# Swapping side chains in a minibinder against Death on curing protein

The target is the bacterial Death on curing protein.

Target sequence: MKHLSKEQMMYLHSMAVKKTGGLDGIRDEGLLDSALNSPFQSFAGEELYPSIQAKAARLGFSIIKNHPFLDGNKRIGMLAMMVFLEINGIQLECSDEDIVDIGLGIASGKYEDDYIIDWIISCSNNS

Starting binder sequence: NDDADNASERLDNVAAMVKKSLKEGKLGQTDVLRKEGRERFSAIAKKLGKGEKMTERHLRLFMLIIRMFNIFDLL

All structures and binding outcomes here are computed predictions, not measurements.

## 1. I65W

Swapping the binder's Ile65, in helix 3, for tryptophan is predicted to be harmful. The isoleucine only grazes the target's Leu12, Leu79 and Val83, and the mutant cannot be placed reliably on the target. The space there may be too tight for an indole ring. The starting design remains the incumbent, meaning the best design so far.

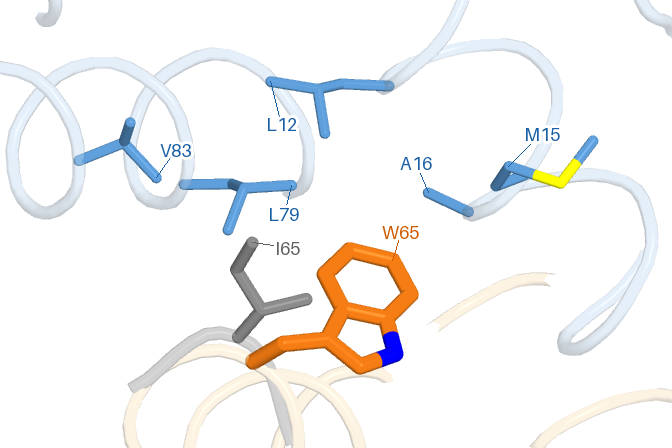
I65W near target Leu12, Met15, Leu79 and Val83, with the old side chain in gray, the new one in orange and target residues in blue. Dashes in these pictures mark polar contacts in a single prediction; the text counts only contacts that most of the models share.

## 2. R60I

R60I, also in helix 3, is predicted to weaken binding. The binder's Arg60 forms a salt bridge with target Glu86 and rests against target Gln91. The mutant's position is uncertain, but isoleucine has no charge to offer the glutamate, which plausibly explains the loss.

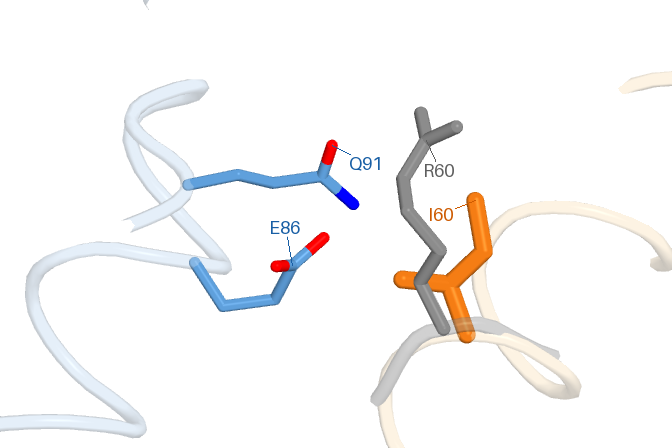
R60I beside target Glu86 and Gln91.

## 3. L11A

In helix 1, L11A is predicted to be harmful. The binder's Leu11 leans on target Gln8, whereas alanine makes no lasting contact with the target. A methyl group is probably too short to span the gap.

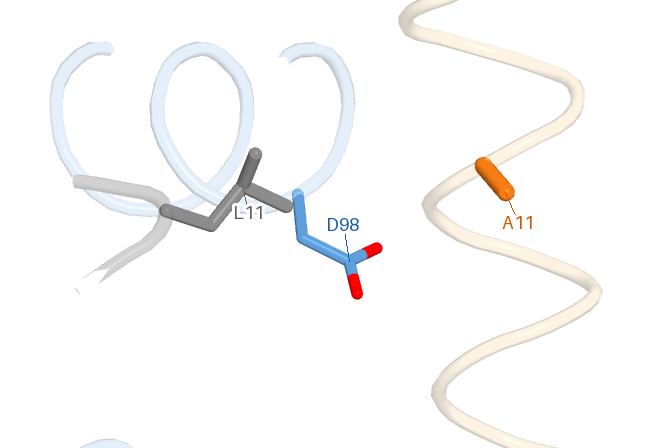
L11A with target Asp98, the old binder overlaid on the new pose.

## 4. R67F

R67F is predicted to weaken binding greatly. From helix 3, the binder's Arg67 donates a hydrogen bond to the backbone of target Cys94 and pairs with target Asp96. Phenylalanine can do neither, which may be why no dependable binding mode emerges.

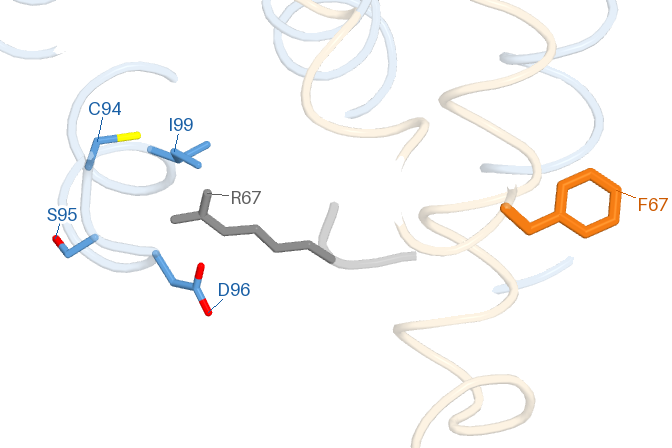
R67F overlaid on the earlier design's pose, near target Cys94, Ser95, Asp96 and Ile99.

## 5. M68Y

The helix 3 swap M68Y is predicted to be very harmful. The binder's Met68 nestles among target Met78, Leu79, Met82 and Ile99. The mutant has no trustworthy placement to inspect, but this greasy pocket likely suits a flexible chain better than a rigid ring with a polar tip.

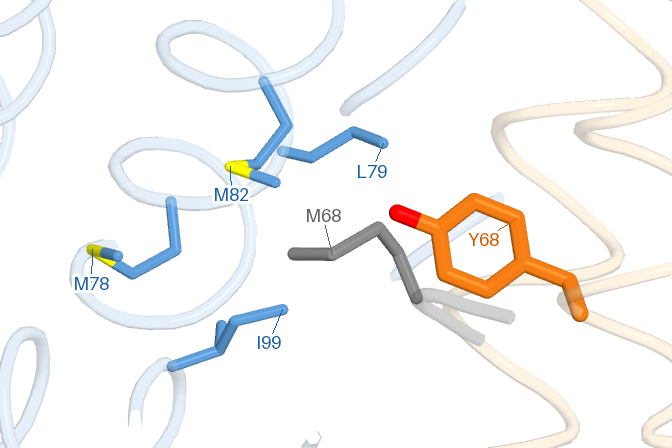
M68Y overlaid on the earlier design's pose, among target Met78, Leu79, Met82 and Ile99.

## 6. L11T

Threonine in place of the binder's Leu11 is predicted to weaken binding. It replaces the side chain that lies against target Gln8, and the modelled complex becomes uncertain. Like alanine, threonine may lack leucine's reach and nonpolar surface.

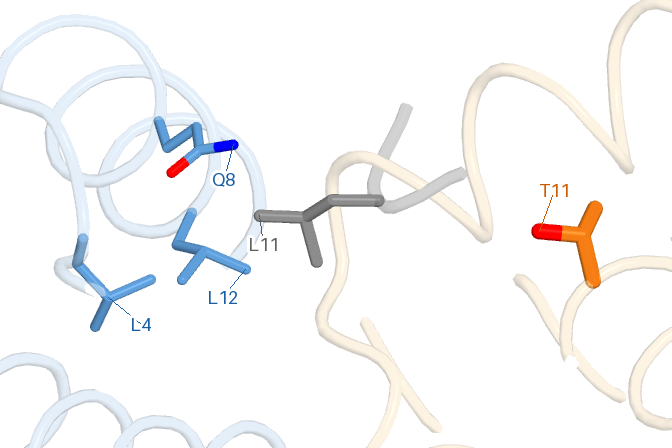
L11T overlaid on the earlier design's pose, near target Leu4, Gln8 and Leu12.

## 7. D73I

D73I, near the end of helix 3, is predicted to be harmful. The binder's Asp73 only brushes target Thr20, and the mutant's placement is unclear, so the contacts do not explain the result. The negative charge might be useful near target Lys19.

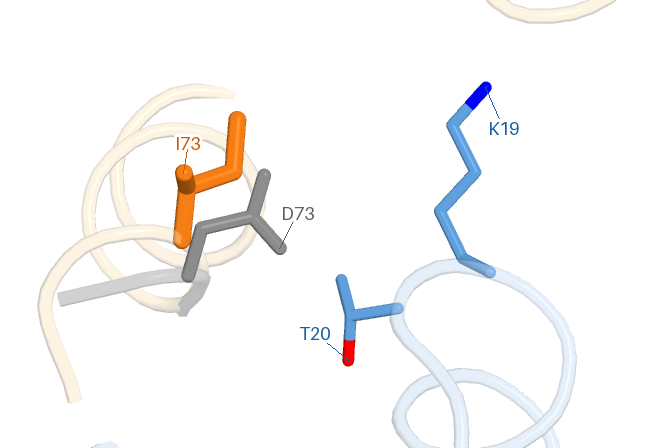
D73I beside target Lys19 and Thr20.

## 8. R67Y

R67Y is predicted to be very harmful. The binder gives up the arginine that links it to the target's Cys94 backbone and Asp96, and no convincing complex results. Tyrosine can donate a hydrogen bond yet fares poorly, as phenylalanine does, which suggests that the site needs arginine's charge or flexible reach.

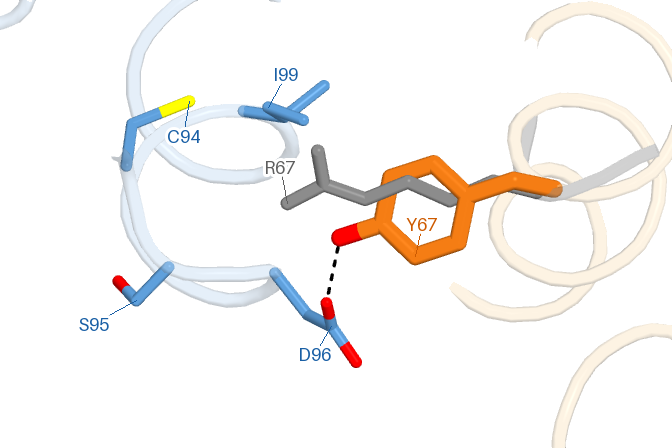
R67Y near target Cys94, Ser95, Asp96 and Ile99.

## 9. K23D

Reversing a charge in helix 1 with K23D is predicted to strengthen binding greatly. The binder's Lys23 has no stable partner on the target, while Asp23 forms a salt bridge with target Lys18. The swap probably turns repulsion into attraction.

Elsewhere, binder Leu27 now meets target Lys19, and binder Ile65 settles against target Leu79 and Val83, although binder Leu64 leaves that valine. This mutant becomes the incumbent.

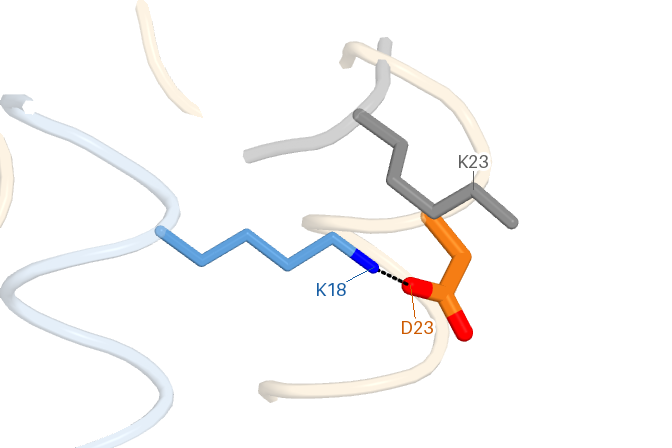
K23D with target Lys18, the old binder overlaid on the new pose.

## 10. D12N

Added to K23D, the helix 1 swap D12N is predicted to be very helpful. The incumbent's Asp12 hydrogen-bonds to target Gln8, and so does Asn12, so the local contact does not account for the gain.

Further off, binder Asp73 gains a salt bridge to target Lys19, while binder Phe69 loses touch with target Leu79. Dropping the charge while keeping the hydrogen bond may let the binder seat better. The incumbent now carries both K23D and D12N.

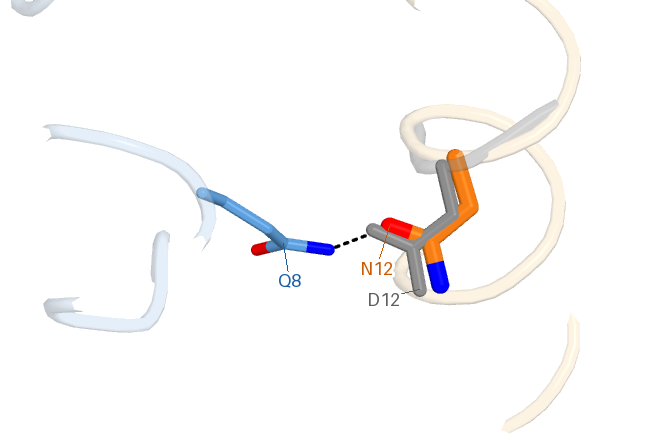
D12N beside target Gln8.

## 11. L27D

L27D, in a binder loop, is predicted to weaken binding sharply. Leu27 lies against target Lys19, but the aspartate finds no consistent partner despite its complementary charge. The same lysine also loses its salt bridge with binder Asp73 and its hydrogen bond to the backbone of binder Phe69.

Binder Leu22 parts from target Lys18, and a new contact between binder Leu75 and target Leu104 does not compensate. Leu27 may help hold target Lys19 in place for its polar partners.

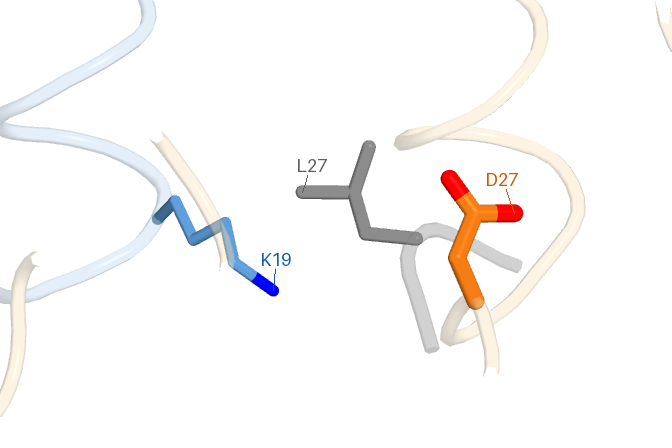
L27D beside target Lys19.

## 12. L74V

At the end of helix 3, L74V is predicted to be very harmful. The binder's Leu74 sits against target Val100, which the shorter valine hardly reaches. Both side chains are hydrophobic, so length or branching seems to be what matters.

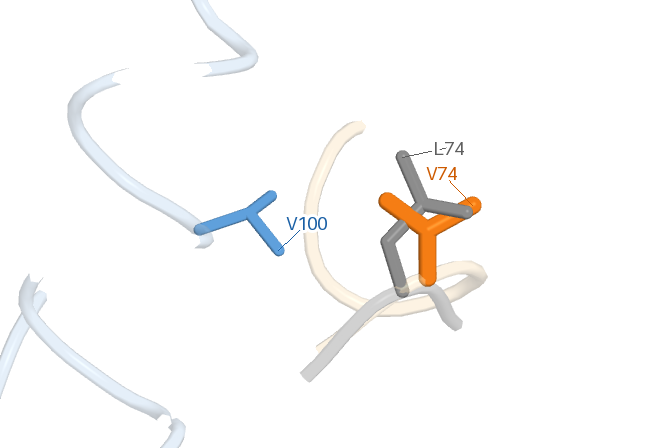
L74V beside target Val100.

## 13. D3E

D3E, early in helix 1, is predicted to be harmless, leaving binding about the same. Neither acid keeps up a contact with the target, and the charge is unchanged. The swap is not carried forward.

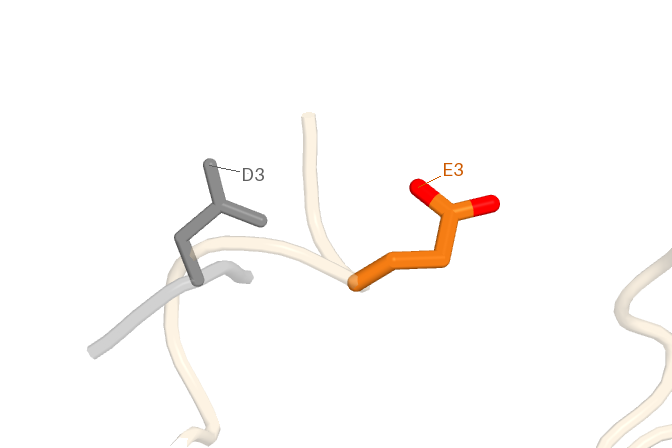
D3E with the old binder overlaid on the new pose and no target residue near enough to draw.

## 14. F72M

In helix 3, F72M is predicted to be harmless, with no clear gain. The binder's Phe72 touches target Ala16, Thr20, Arg75 and Leu79, and its backbone hydrogen-bonds to that arginine. Methionine keeps all of this except the Leu79 contact, which binder Phe69 picks up.

Binder Leu75 also gains packing and a backbone hydrogen bond with target Lys74. An aromatic ring appears dispensable here, but the incumbent keeps Phe72.

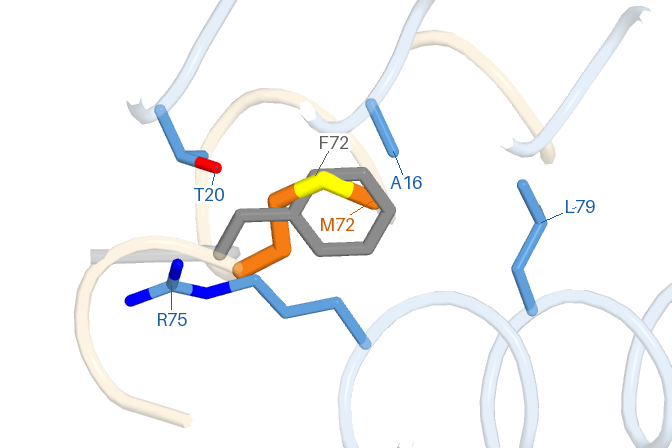
F72M among target Ala16, Thr20, Arg75 and Leu79.

## 15. R60T

R60T is predicted to weaken binding substantially. Threonine hydrogen-bonds to target Glu86, but arginine's salt bridge there and its contact with target Gln91 are gone. Binder Asp73 also loses its bridge to target Lys19. Taken with R60I, this suggests that neither a small polar group nor a hydrophobic one can replace a long, positive side chain.

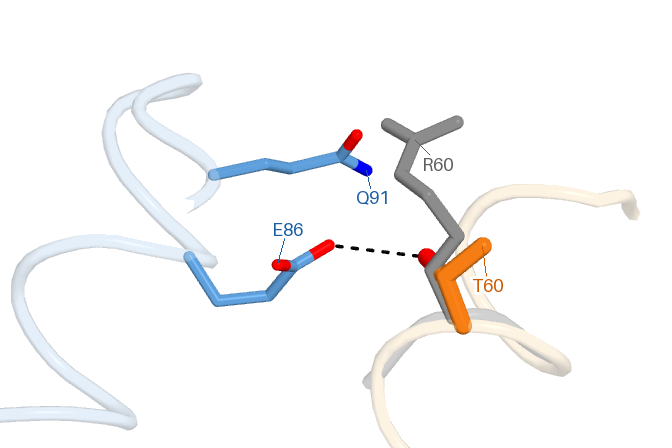
R60T beside target Glu86 and Gln91.

## 16. F72Y

Adding a hydroxyl through F72Y is predicted to be very harmful. Tyrosine retains the contacts of binder Phe72 and adds a hydrogen bond to the backbone of target Arg75. However, target Lys19 loses its polar links to the binder's Asp73 and Phe69 backbone.

Since methionine is tolerated, the hydroxyl may be costly to bury or may push neighbors out of line. An extra hydrogen bond need not be a net gain.

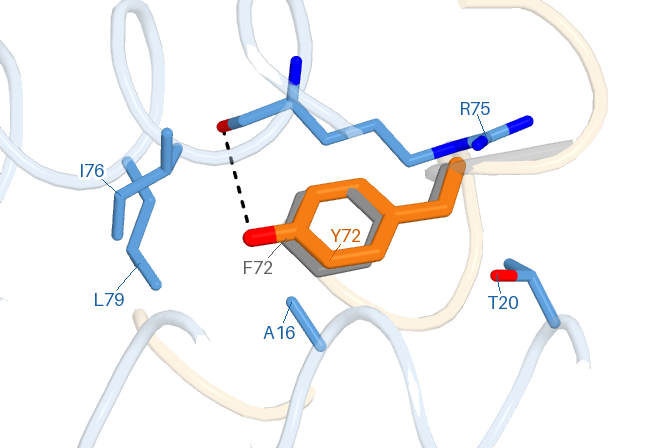
F72Y among target Ala16, Thr20, Arg75, Ile76 and Leu79.

## 17. I71W

The helix 3 swap I71W is predicted to weaken binding greatly. The binder's Ile71 contacts target Asp96 and Ile99. Tryptophan keeps these, extends to target Arg75, Met78 and Leu79, and hydrogen-bonds to Asp96. Binder Arg60, Met68 and Leu75 gain contacts as well.

The losses fall on helix 1, where binder Ala7 leaves target Lys2 and binder Leu11 leaves target Leu4 and Gln8. The bulky ring may tilt the binder, tightening one helix against the target at the other's expense.

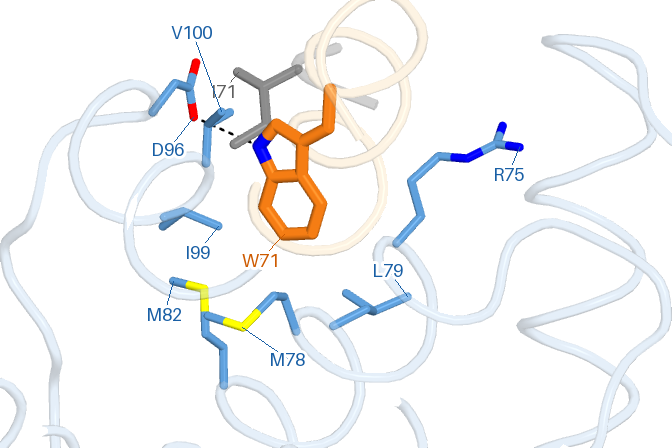
I71W among target Arg75, Met78, Leu79, Asp96 and Ile99.

## 18. L11R

L11R is predicted to be very harmful. The incumbent's Leu11 fits against target Leu4, Gln8 and Val83, while arginine holds on to none of them. The binder shifts, its Ala7 leaves target Lys2, and its Ser8 stops hydrogen-bonding to target Gln8, although its Leu64 regains target Val83. Together with alanine and threonine, arginine points to a preference for a nonpolar side chain of about leucine's size.

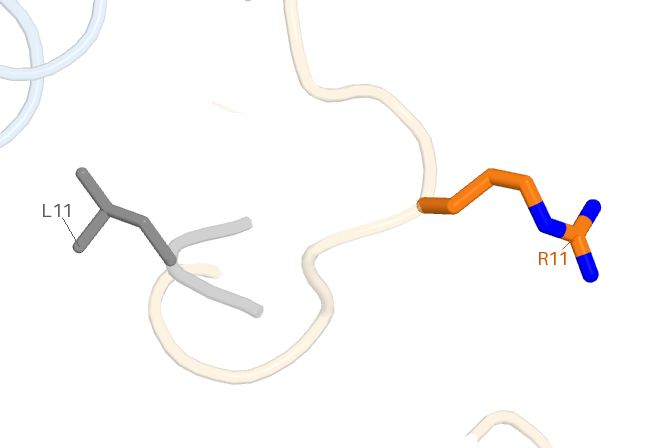
L11R with the old binder overlaid on the new pose and no target residue within drawing range.

## The resulting design and what the target wants

The best design overall is the starting binder plus K23D and D12N. It is predicted to bind far better than the start, and its interface is modelled with confidence.

Final binder sequence: NDDADNASERLNNVAAMVKKSLDEGKLGQTDVLRKEGRERFSAIAKKLGKGEKMTERHLRLFMLIIRMFNIFDLL

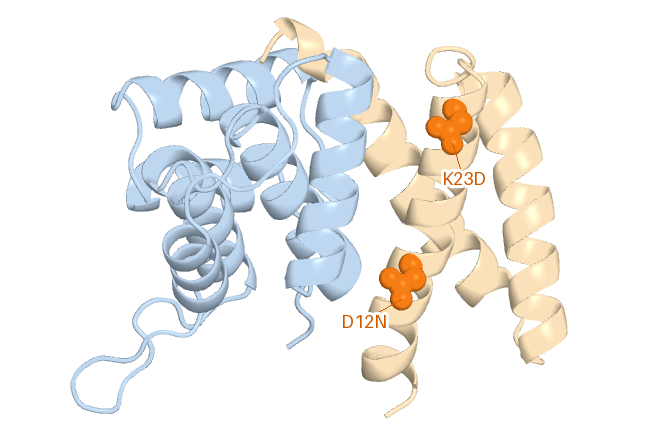
The whole final complex, with the target in pale blue, the binder in pale orange and the D12N and K23D side chains as orange spheres.

The predictions favor a hydrophobic face on binder helix 3 that matches the target closely in size. That means flexible Met68, moderately sized Ile65 and Ile71, phenylalanine or methionine at position 72, and Leu74 to reach target Val100. Binder Leu61, Leu64, Phe69 and Leu75 extend this surface, though no swap tests them. Outside helix 3, leucine is favored at binder positions 11 and 27.

Around that core, the predictions favor matched charges: binder Arg60 with target Glu86, binder Arg67 with target Asp96, binder Asp23 with target Lys18, and binder Asp73 with target Lys19. At binder position 12, facing target Gln8, neutral asparagine is preferred to aspartate.

The predictions disfavor tryptophan at binder positions 65 and 71, tyrosine at 68 and 72, shorter side chains at 11 and 74, and uncharged replacements at 60, 67 and 73. They also disfavor trading Leu11 or Leu27 for a charged residue, even where, as at position 27, an opposite charge lies close by on the target.